# Designing a minibinder against a Paludibacterium adenylyltransferase

A tryptophan, set in a loop and flanked by histidines, is the landmark of this site on a probable nicotinate-nucleotide adenylyltransferase from Paludibacterium. Every structure here is a model, and every binding outcome is a prediction drawn from those models rather than a measurement.

Target: MPFHRVVGIFGGTFDPFHMAHLRMAQAYQSEACLTELRLVPAGAPYHRGGAVASPEDRLAMVRLGVADVPGMTVDDRELHRRGATFTVDTLAEIRAEIGPTVPLWFLIGGDSLLQLDHWHHWRQLFSLAHLAVAVRPGSDTLPLPPAVETEWRTRLKPRAQNDVASGTILRLTLPPLDLSASAVRDAVGSRQPISHLVPPPIASYIQNHGLYLHTPSQGTGCNS

Starting binder, 64 residues: MTYREEALAIYLGRPLEELVERANEYQRKLEAGKADVKSPAGKREAEENQAVWEAIERKEAALQ

Predicted complex (target, then binder):
């Protein structure tokens, strides 16, 4: 029970890891009662127009961002995967490693929830893990696709259910900060201070490695 | 033959590596909540992506 492992994953591009990611990771850790939270940087570089920073730089920055945060680690498996990098595959690998009884969680945002029924093998996600959902203020009752609504009604619980290994949904109560990776990148490209937008070691890393200095300030941001 | 079946026939002729990159790109859009799943063009893209996933599965099964 409470002295047993509870493992959560938080996937994202993290280009770069920023304060909204950290705040959300801490809320997720607290509300799902995680003993171990793994940040999982997104796998193989996107085809044209993908991540701006290299996989190595994104990994380094995530490690810096959580180095001093108890219970948080980085799982770099997607950066080494040669095939398709679907969430169902990452969860299946982790499930195989931790066994059938350890509660496993994955986190998505509210916008992602609206498209969940289009994800590869999306129903299988619930056999592998619990789902935590971060919903923005003021968008708390957006219409869900009918299939997702059915799963939501069936699986939603008011508190984390860590007496079972998988299958429930938890709506996180702490709303996301209105800060995006593209906003951080734009601030760097415009030579504006970023000391409050990312953890200090990441600000130093960005400066020391010259990251994002040639990124256009034009509008197509990644929400990770 | 449906649109999805026609797309599948085309994608089975493509290299596995190309299909994987295409699938990963679309999946990342879905995970970010940024895919167009509602317009007529977006619905066609979703159908094509289902064909891409099926082609990947068939090619991977053939390697076993």
């Amino acid at each position: 029970m409470p002295f047993h492992r509870v493992v959560g994953i938080f996937g994202g591009t993290f280009d770069p890891f920023h304060m909204a990611h950290l705040r959300m990771a801490q809320a997720y850790q607290s509300e799902a009662c995680l003993t171990e939270l793994r940040l999982v940087p997104a796998g193989a570089p996107y085809h044209r127009g993908g991540a701006v920073a290299s996989p190595e730089d994104r990994l380094a920055m995530v490690r810096l961002g959580v180095a001093d945060v108890p219970g948080m680690t980085v799982d770099d498996r997607e950066l080494h995967r040669r095939g398709a990098t679907f969430t169902v595959d990452t969860l299946a690998e982790i499930r195989a490693e931790i066994g059938p009884t350890v509660p496993l969680w994955f986190l998505i945002g509210g916008d992602s929830l609206l498209q969940l029924d289009h994800w590869h093998h999306w129903r299988q996600l619930f056999s592998l893990a619990h789902l935590a959902v971060a919903v923005r203020p003021g968008s708390d009752t957006l219409p869900l696709p009918p299939a997702v609504e059915t799963e939501w009604r069936t699986r939603l619980k008011p508190r984390a259910q860590n007496d079972v290994a998988s299958g429930t949904i938890l709506r996180l109560t702490l709303p996301p900060l209105d800060l995006s990776a593209s906003a951080v990148r734009d601030a760097v490209g415009s030579r504006q201070p970023i000391s409050h937008l990312v953890p200090p070691p990441i600000a130093s890393y960005i400066q020391n490695h010259g990251l994002y200095l040639h990124t256009p300030s034009q509008g197509t941001g990644c929400n990770s | 033959m449906t649109y999805r079946e026609e797309a599948l026939a085309i994608y089975l002729g493509r290299p596995l590596e190309e299909l994987v990159e295409r699938a990963n790109e679309y999946q990342r859009k879905l995970e970010a909540g940024k895919a167009d799943v509602k317009s007529p063009a977006g619905k066609r893209e979703a159908e094509e992506n289902q064909a891409v996933w099926e082609a990947i599965e068939r090619k991977e099964a053939a390697l076993q």

The binder's second helix runs along target residues Gly83 to Thr87 and reaches the tryptophan, Trp119. The binder's next loop meets target Gln115 and His118, and its third helix rests on Phe86, Trp119 and His120. Each round edits the working design, the best so far.

## Round 1: L30I and A35I

With L30I and A35I together, the binder comes out far behind in the prediction. Binder Leu30 packs against target His118 and Trp119, its backbone hydrogen-bonding to Trp119, while the backbone of loop residue Ala35 bonds to target Gln115. The variant has no reliable pose. Isoleucine branches close to the backbone and may crowd either spot, but the two edits cannot be separated.

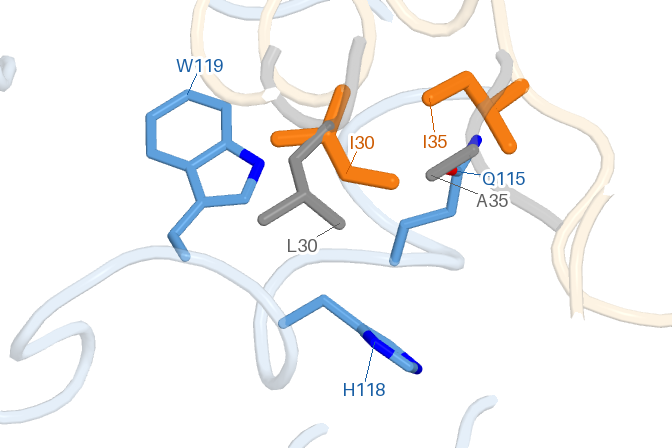
L30I and A35I beside target Gln115, His118 and Trp119, with old side chains gray, new ones orange and target residues blue. These views use one predicted model apiece and draw its polar contacts as dashes; the description keeps to bonds found in a majority of the models.

## Round 2: E25P and R28G

The predicted effect of E25P with R28G, both in the second helix, is positive. Binder Glu25 only grazes target His47, but Arg28 hydrogen-bonds to the backbone and side chain of Thr85. Their replacements merely brush target Tyr46. Binder Asn24 also loses its packing on Ala84 and its bond to the Thr85 side chain, while Glu57 gains packing and a hydrogen bond with target His120.

Proline and glycine usually destabilize helices, so this is surprising. Removing the long arginine may let the binder settle differently, though neither edit can be credited alone. Both enter the working design.

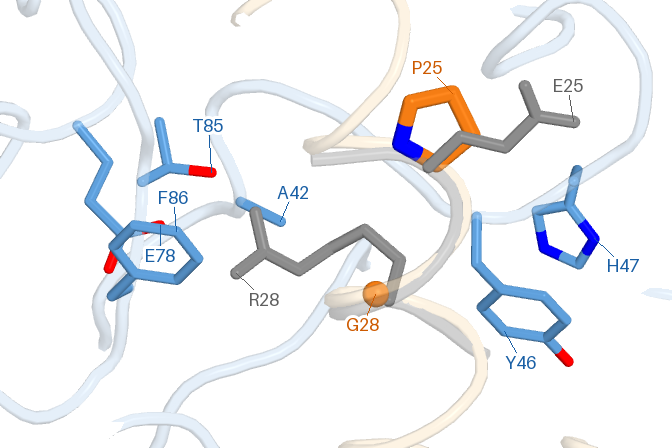
R28G and E25P near target Tyr46, His47, Thr85 and Phe86.

## Round 3: W53E

W53E, in the third helix, is inferior by the score. Binder Trp53 lies against target Phe86 and His120. Glutamate keeps touching His120 and hydrogen-bonds to it, but gives up Phe86. The pose shifts, bringing binder Val20 and Ala23 onto Phe86 and breaking the backbone bond from Glu31 to target Ser112. A carboxylate seems a poor substitute for a ring here.

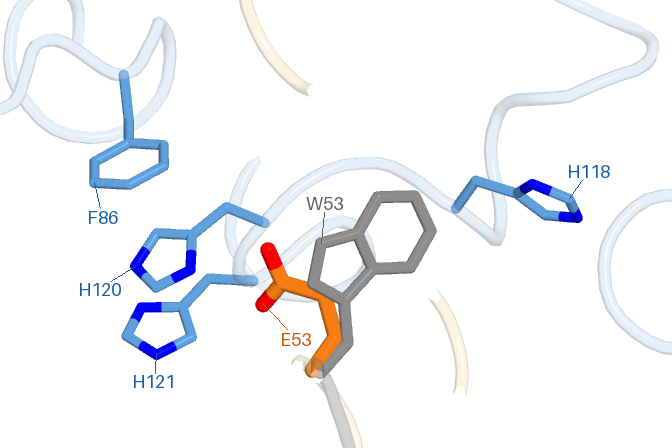
W53E by target Phe86, His118, His120 and His121, with the old binder laid onto the new pose.

## Round 4: W53F

W53F is expected to give a stronger binder. Phenylalanine preserves the packing on target Phe86 and His120. Binder Gln50 gains a hydrogen bond to the His118 backbone, while Glu57 loses its bond to His120. The smaller ring probably fits more comfortably while still offering a flat aromatic face. Phe53 is carried forward.

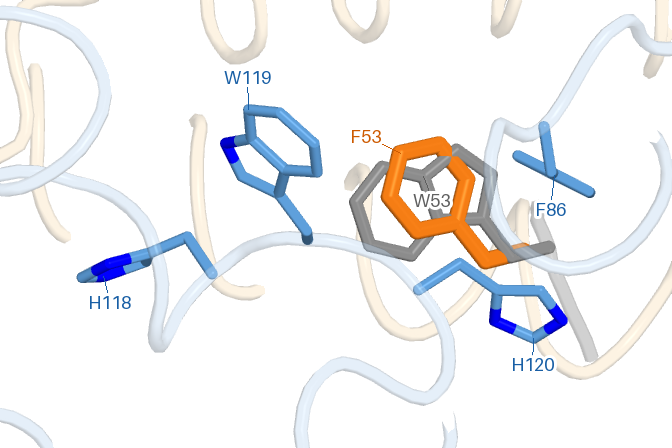
W53F with target Phe86, His118, Trp119 and His120.

## Round 5: Q27R

Q27R comes out behind in the prediction. In the working design, second-helix Gln27 hydrogen-bonds to both the backbone and side chain of target Thr85 and packs on Phe86. Arginine keeps all this and adds packing on Thr85, so the contacts do not explain the decline.

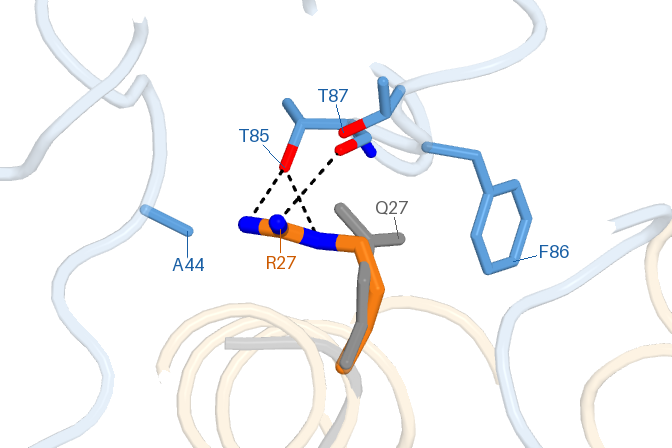
Q27R near target Ala44, Thr85, Phe86 and Thr87.

## Round 6: G28L and E57W

Pairing G28L with E57W has a negative predicted effect. Binder Gly28 only skims target Ala44 and Tyr46, whereas leucine packs on Ala44. In the third helix, Trp57 leans on target His120 and His121 as Glu57 does, but lacks its hydrogen bond to His121. That lost bond or the added bulk at either position could be responsible.

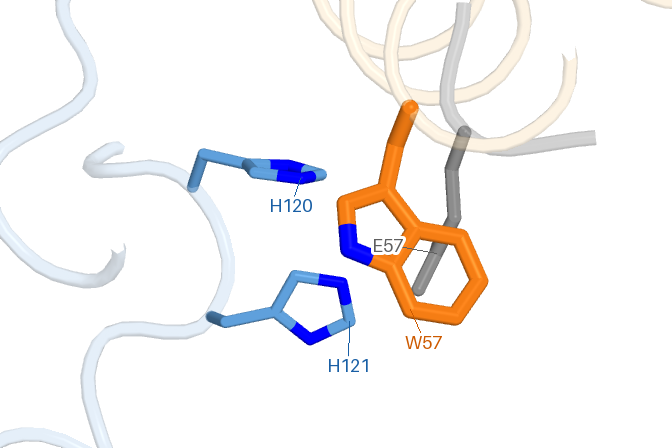
E57W against target His120 and His121.

## Round 7: V20H

V20H leaves the prediction essentially unchanged. Second-helix Val20 rests on target Gly83. Histidine extends the contact to Ala84, and binder Asn24 picks up a hydrogen bond to the Gly83 backbone. These additions at the edge of the site apparently count for little, and Val20 stays.

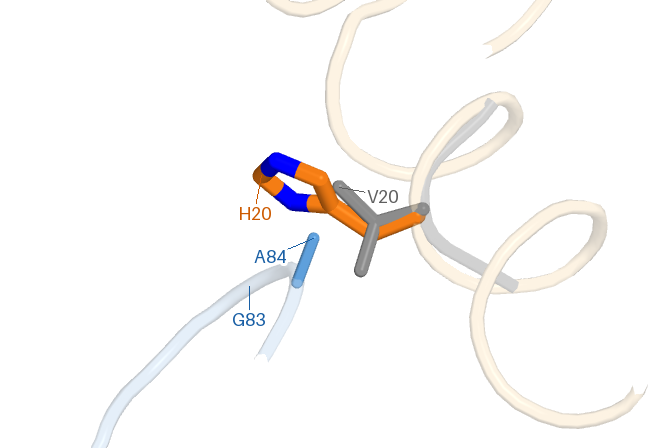
V20H beside target Gly83 and Ala84.

## Round 8: Q27E and A35V

Q27E combined with A35V is expected to make a much weaker binder. No dependable pose remains to show what becomes of the Gln27 contacts with target Thr85 and Phe86, or the Ala35 bond to Gln115. Glutamate lacks glutamine's side-chain hydrogen-bond donor, and valine again puts a branched residue in the binder's loop. Either could be the cause.

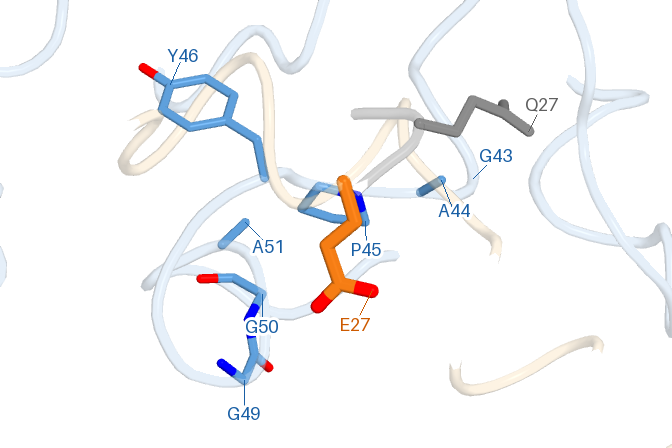
Q27E near target Gly43, Ala44, Pro45 and Tyr46, with the variant laid onto the earlier design's pose.

## Round 9: K29L

K29L is about level with the working design by the score. Second-helix Lys29 packs on target Tyr46, while leucine only brushes Gln115. Binder Asn24 gains contacts with target Gly83, Ala84 and Thr85, as Gln27 loses its bond to the Thr85 backbone. The changes may offset one another, and Lys29 remains.

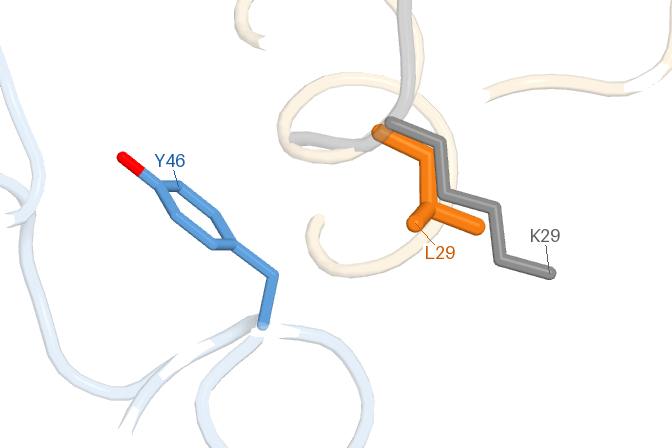
K29L with target Tyr46.

## Round 10: L30D

L30D is far inferior by the score. The snug contact of binder Leu30 with target His118 and Trp119 gives way to a model with no credible pose. This time the position is tested alone. Aspartate is shorter and charged, so it probably cannot cover those rings and is costly to bury against them.

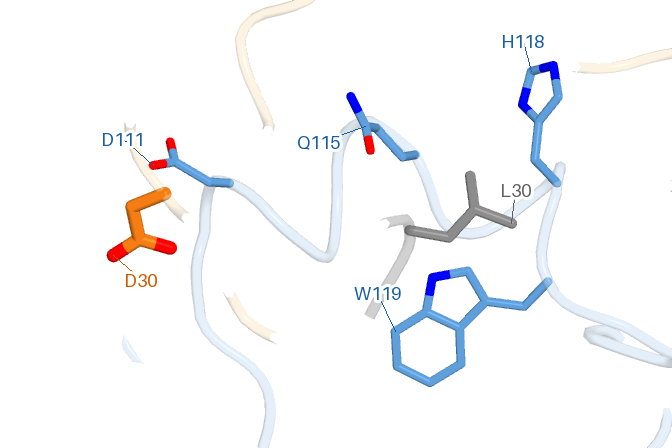
L30D near target Asp111, Gln115, His118 and Trp119, with the variant laid onto the earlier design's pose.

## Round 11: G28A

The predicted effect of G28A is neutral. Alanine packs on target Tyr46, which glycine only grazes. There seems to be room for a methyl group but little reward for it, so the working design keeps Gly28.

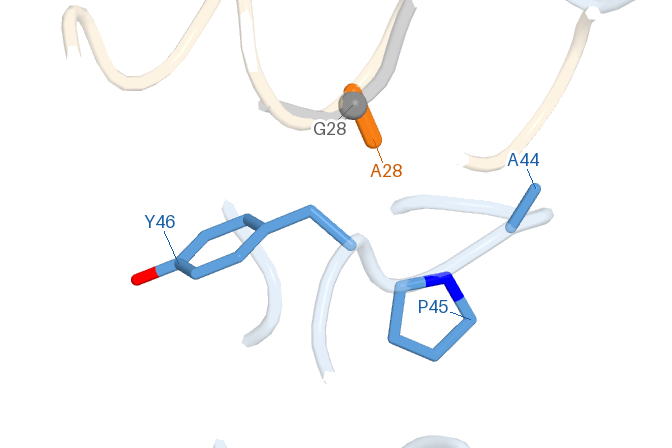
G28A beside target Ala44, Pro45 and Tyr46.

## Round 12: K29R and I56L

K29R with I56L comes out roughly even in the prediction. Binder Arg29 gives up the lysine's packing on target Tyr46 and scarcely reaches Gln115. In the third helix, Leu56 packs on target Phe86, where Ile56 has no steady contact. The effects may cancel or both be small, and neither edit is kept.

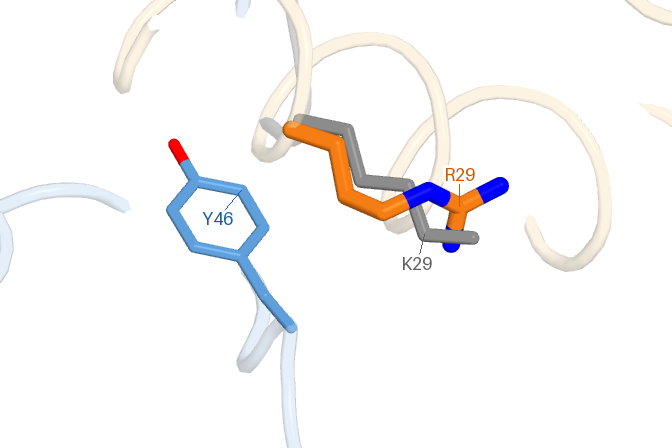
K29R with target Tyr46.

## Round 13: F53L

F53L falls far behind in the prediction. Leucine still packs on target Phe86 and His120. Binder Gln50 loses its bond to the His118 backbone, Gln27 trades the Thr85 backbone for that of His120, and Asn24 gains contacts with Gly83 and Ala84. These exchanges hardly explain so large a drop. Alongside the tryptophan and glutamate results, it suggests that position 53 needs an aromatic ring and that hydrophobicity alone is not enough.

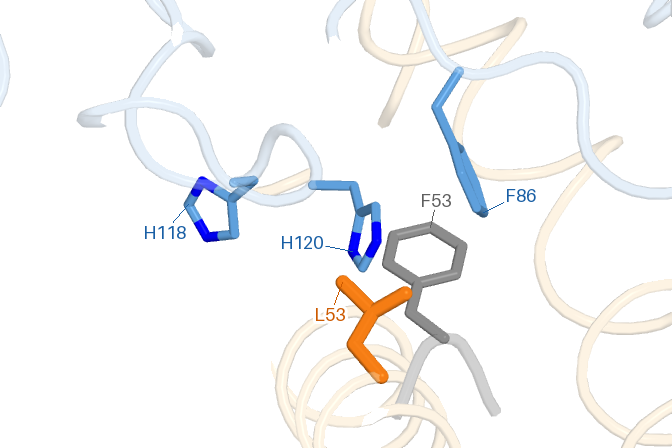
F53L among target Phe86, His118 and His120.

## Round 14: E57D

E57D is superior by the score. Binder Glu57 packs on target His120 and His121 but hydrogen-bonds only to His121. Aspartate drops the packing and bonds to both. The shorter side chain plausibly places its carboxylate better between the imidazoles, with less flexibility to lose. Asp57 joins the working design.

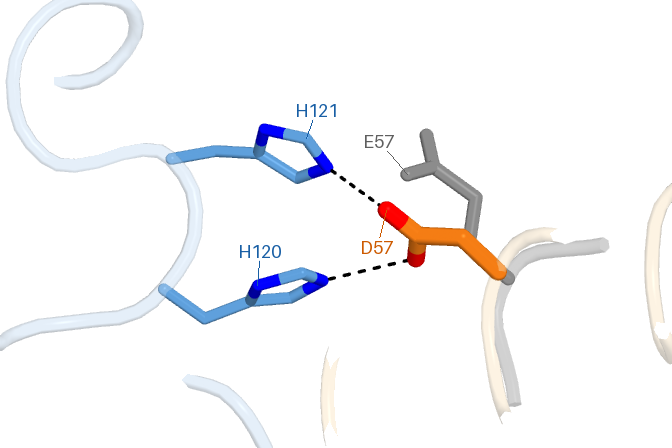
E57D with target His120 and His121.

## Round 15: E31F

E31F is expected to bind about as well as the working design. Second-helix Glu31 hydrogen-bonds to the backbone and side chain of target Thr87. Phenylalanine forfeits those bonds and packs on target Gly11, while keeping the Trp119 packing and the backbone bond to Ser112. Nonpolar contact appears to compensate for the polar loss, and Glu31 stays.

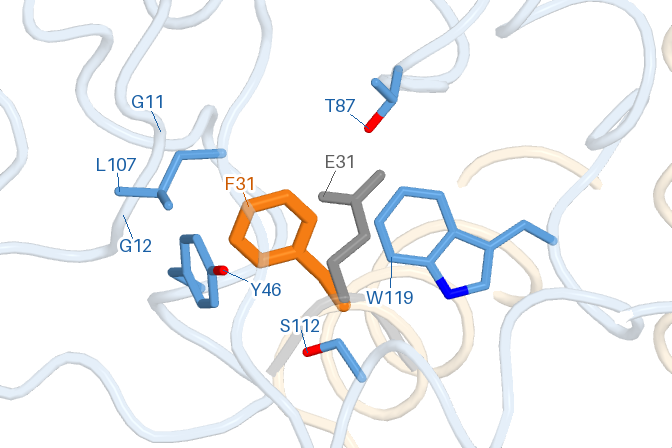
E31F near target Gly11, Thr87, Ser112 and Trp119.

## What this target wants

The best design carries E25P, R28G, W53F and E57D. It is far superior to the start by the score, and its interface is confidently modeled.

Final binder: MTYREEALAIYLGRPLEELVERANPYQGKLEAGKADVKSPAGKREAEENQAVFEAIDRKEAALQ

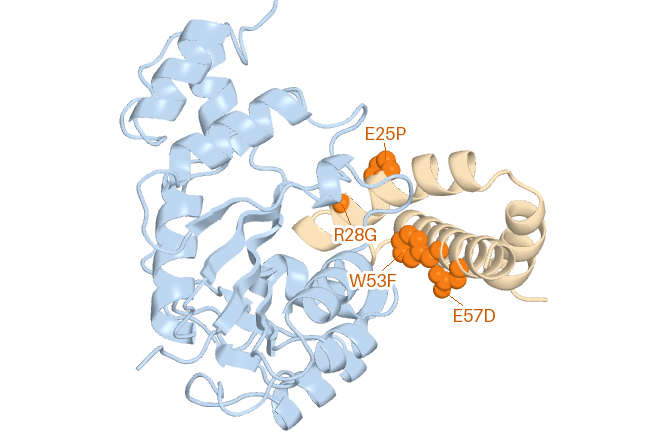
The final complex, with the target pale blue, the binder pale orange and side chains that differ from the start as orange spheres.

The predictions favor a binder built around the target's rings: leucine at binder position 30 against His118 and Trp119, phenylalanine at 53 against Phe86 and His120, and aspartate at 57 bridging His120 and His121. They prefer glutamine to arginine at 27, beside Phe86, and accept glycine or alanine at 28, with glycine's benefit seen only alongside Pro25. Binder positions 20, 29 and 31 tolerate the substitutions tried.

The models argue against aspartate at 30 and against leucine or glutamate at 53. Branched residues at 35, whose backbone bonds to target Gln115, also deserve caution, as do Ile30, Glu27, Leu28 and Trp57 in the binder, though all were tested only in pairs.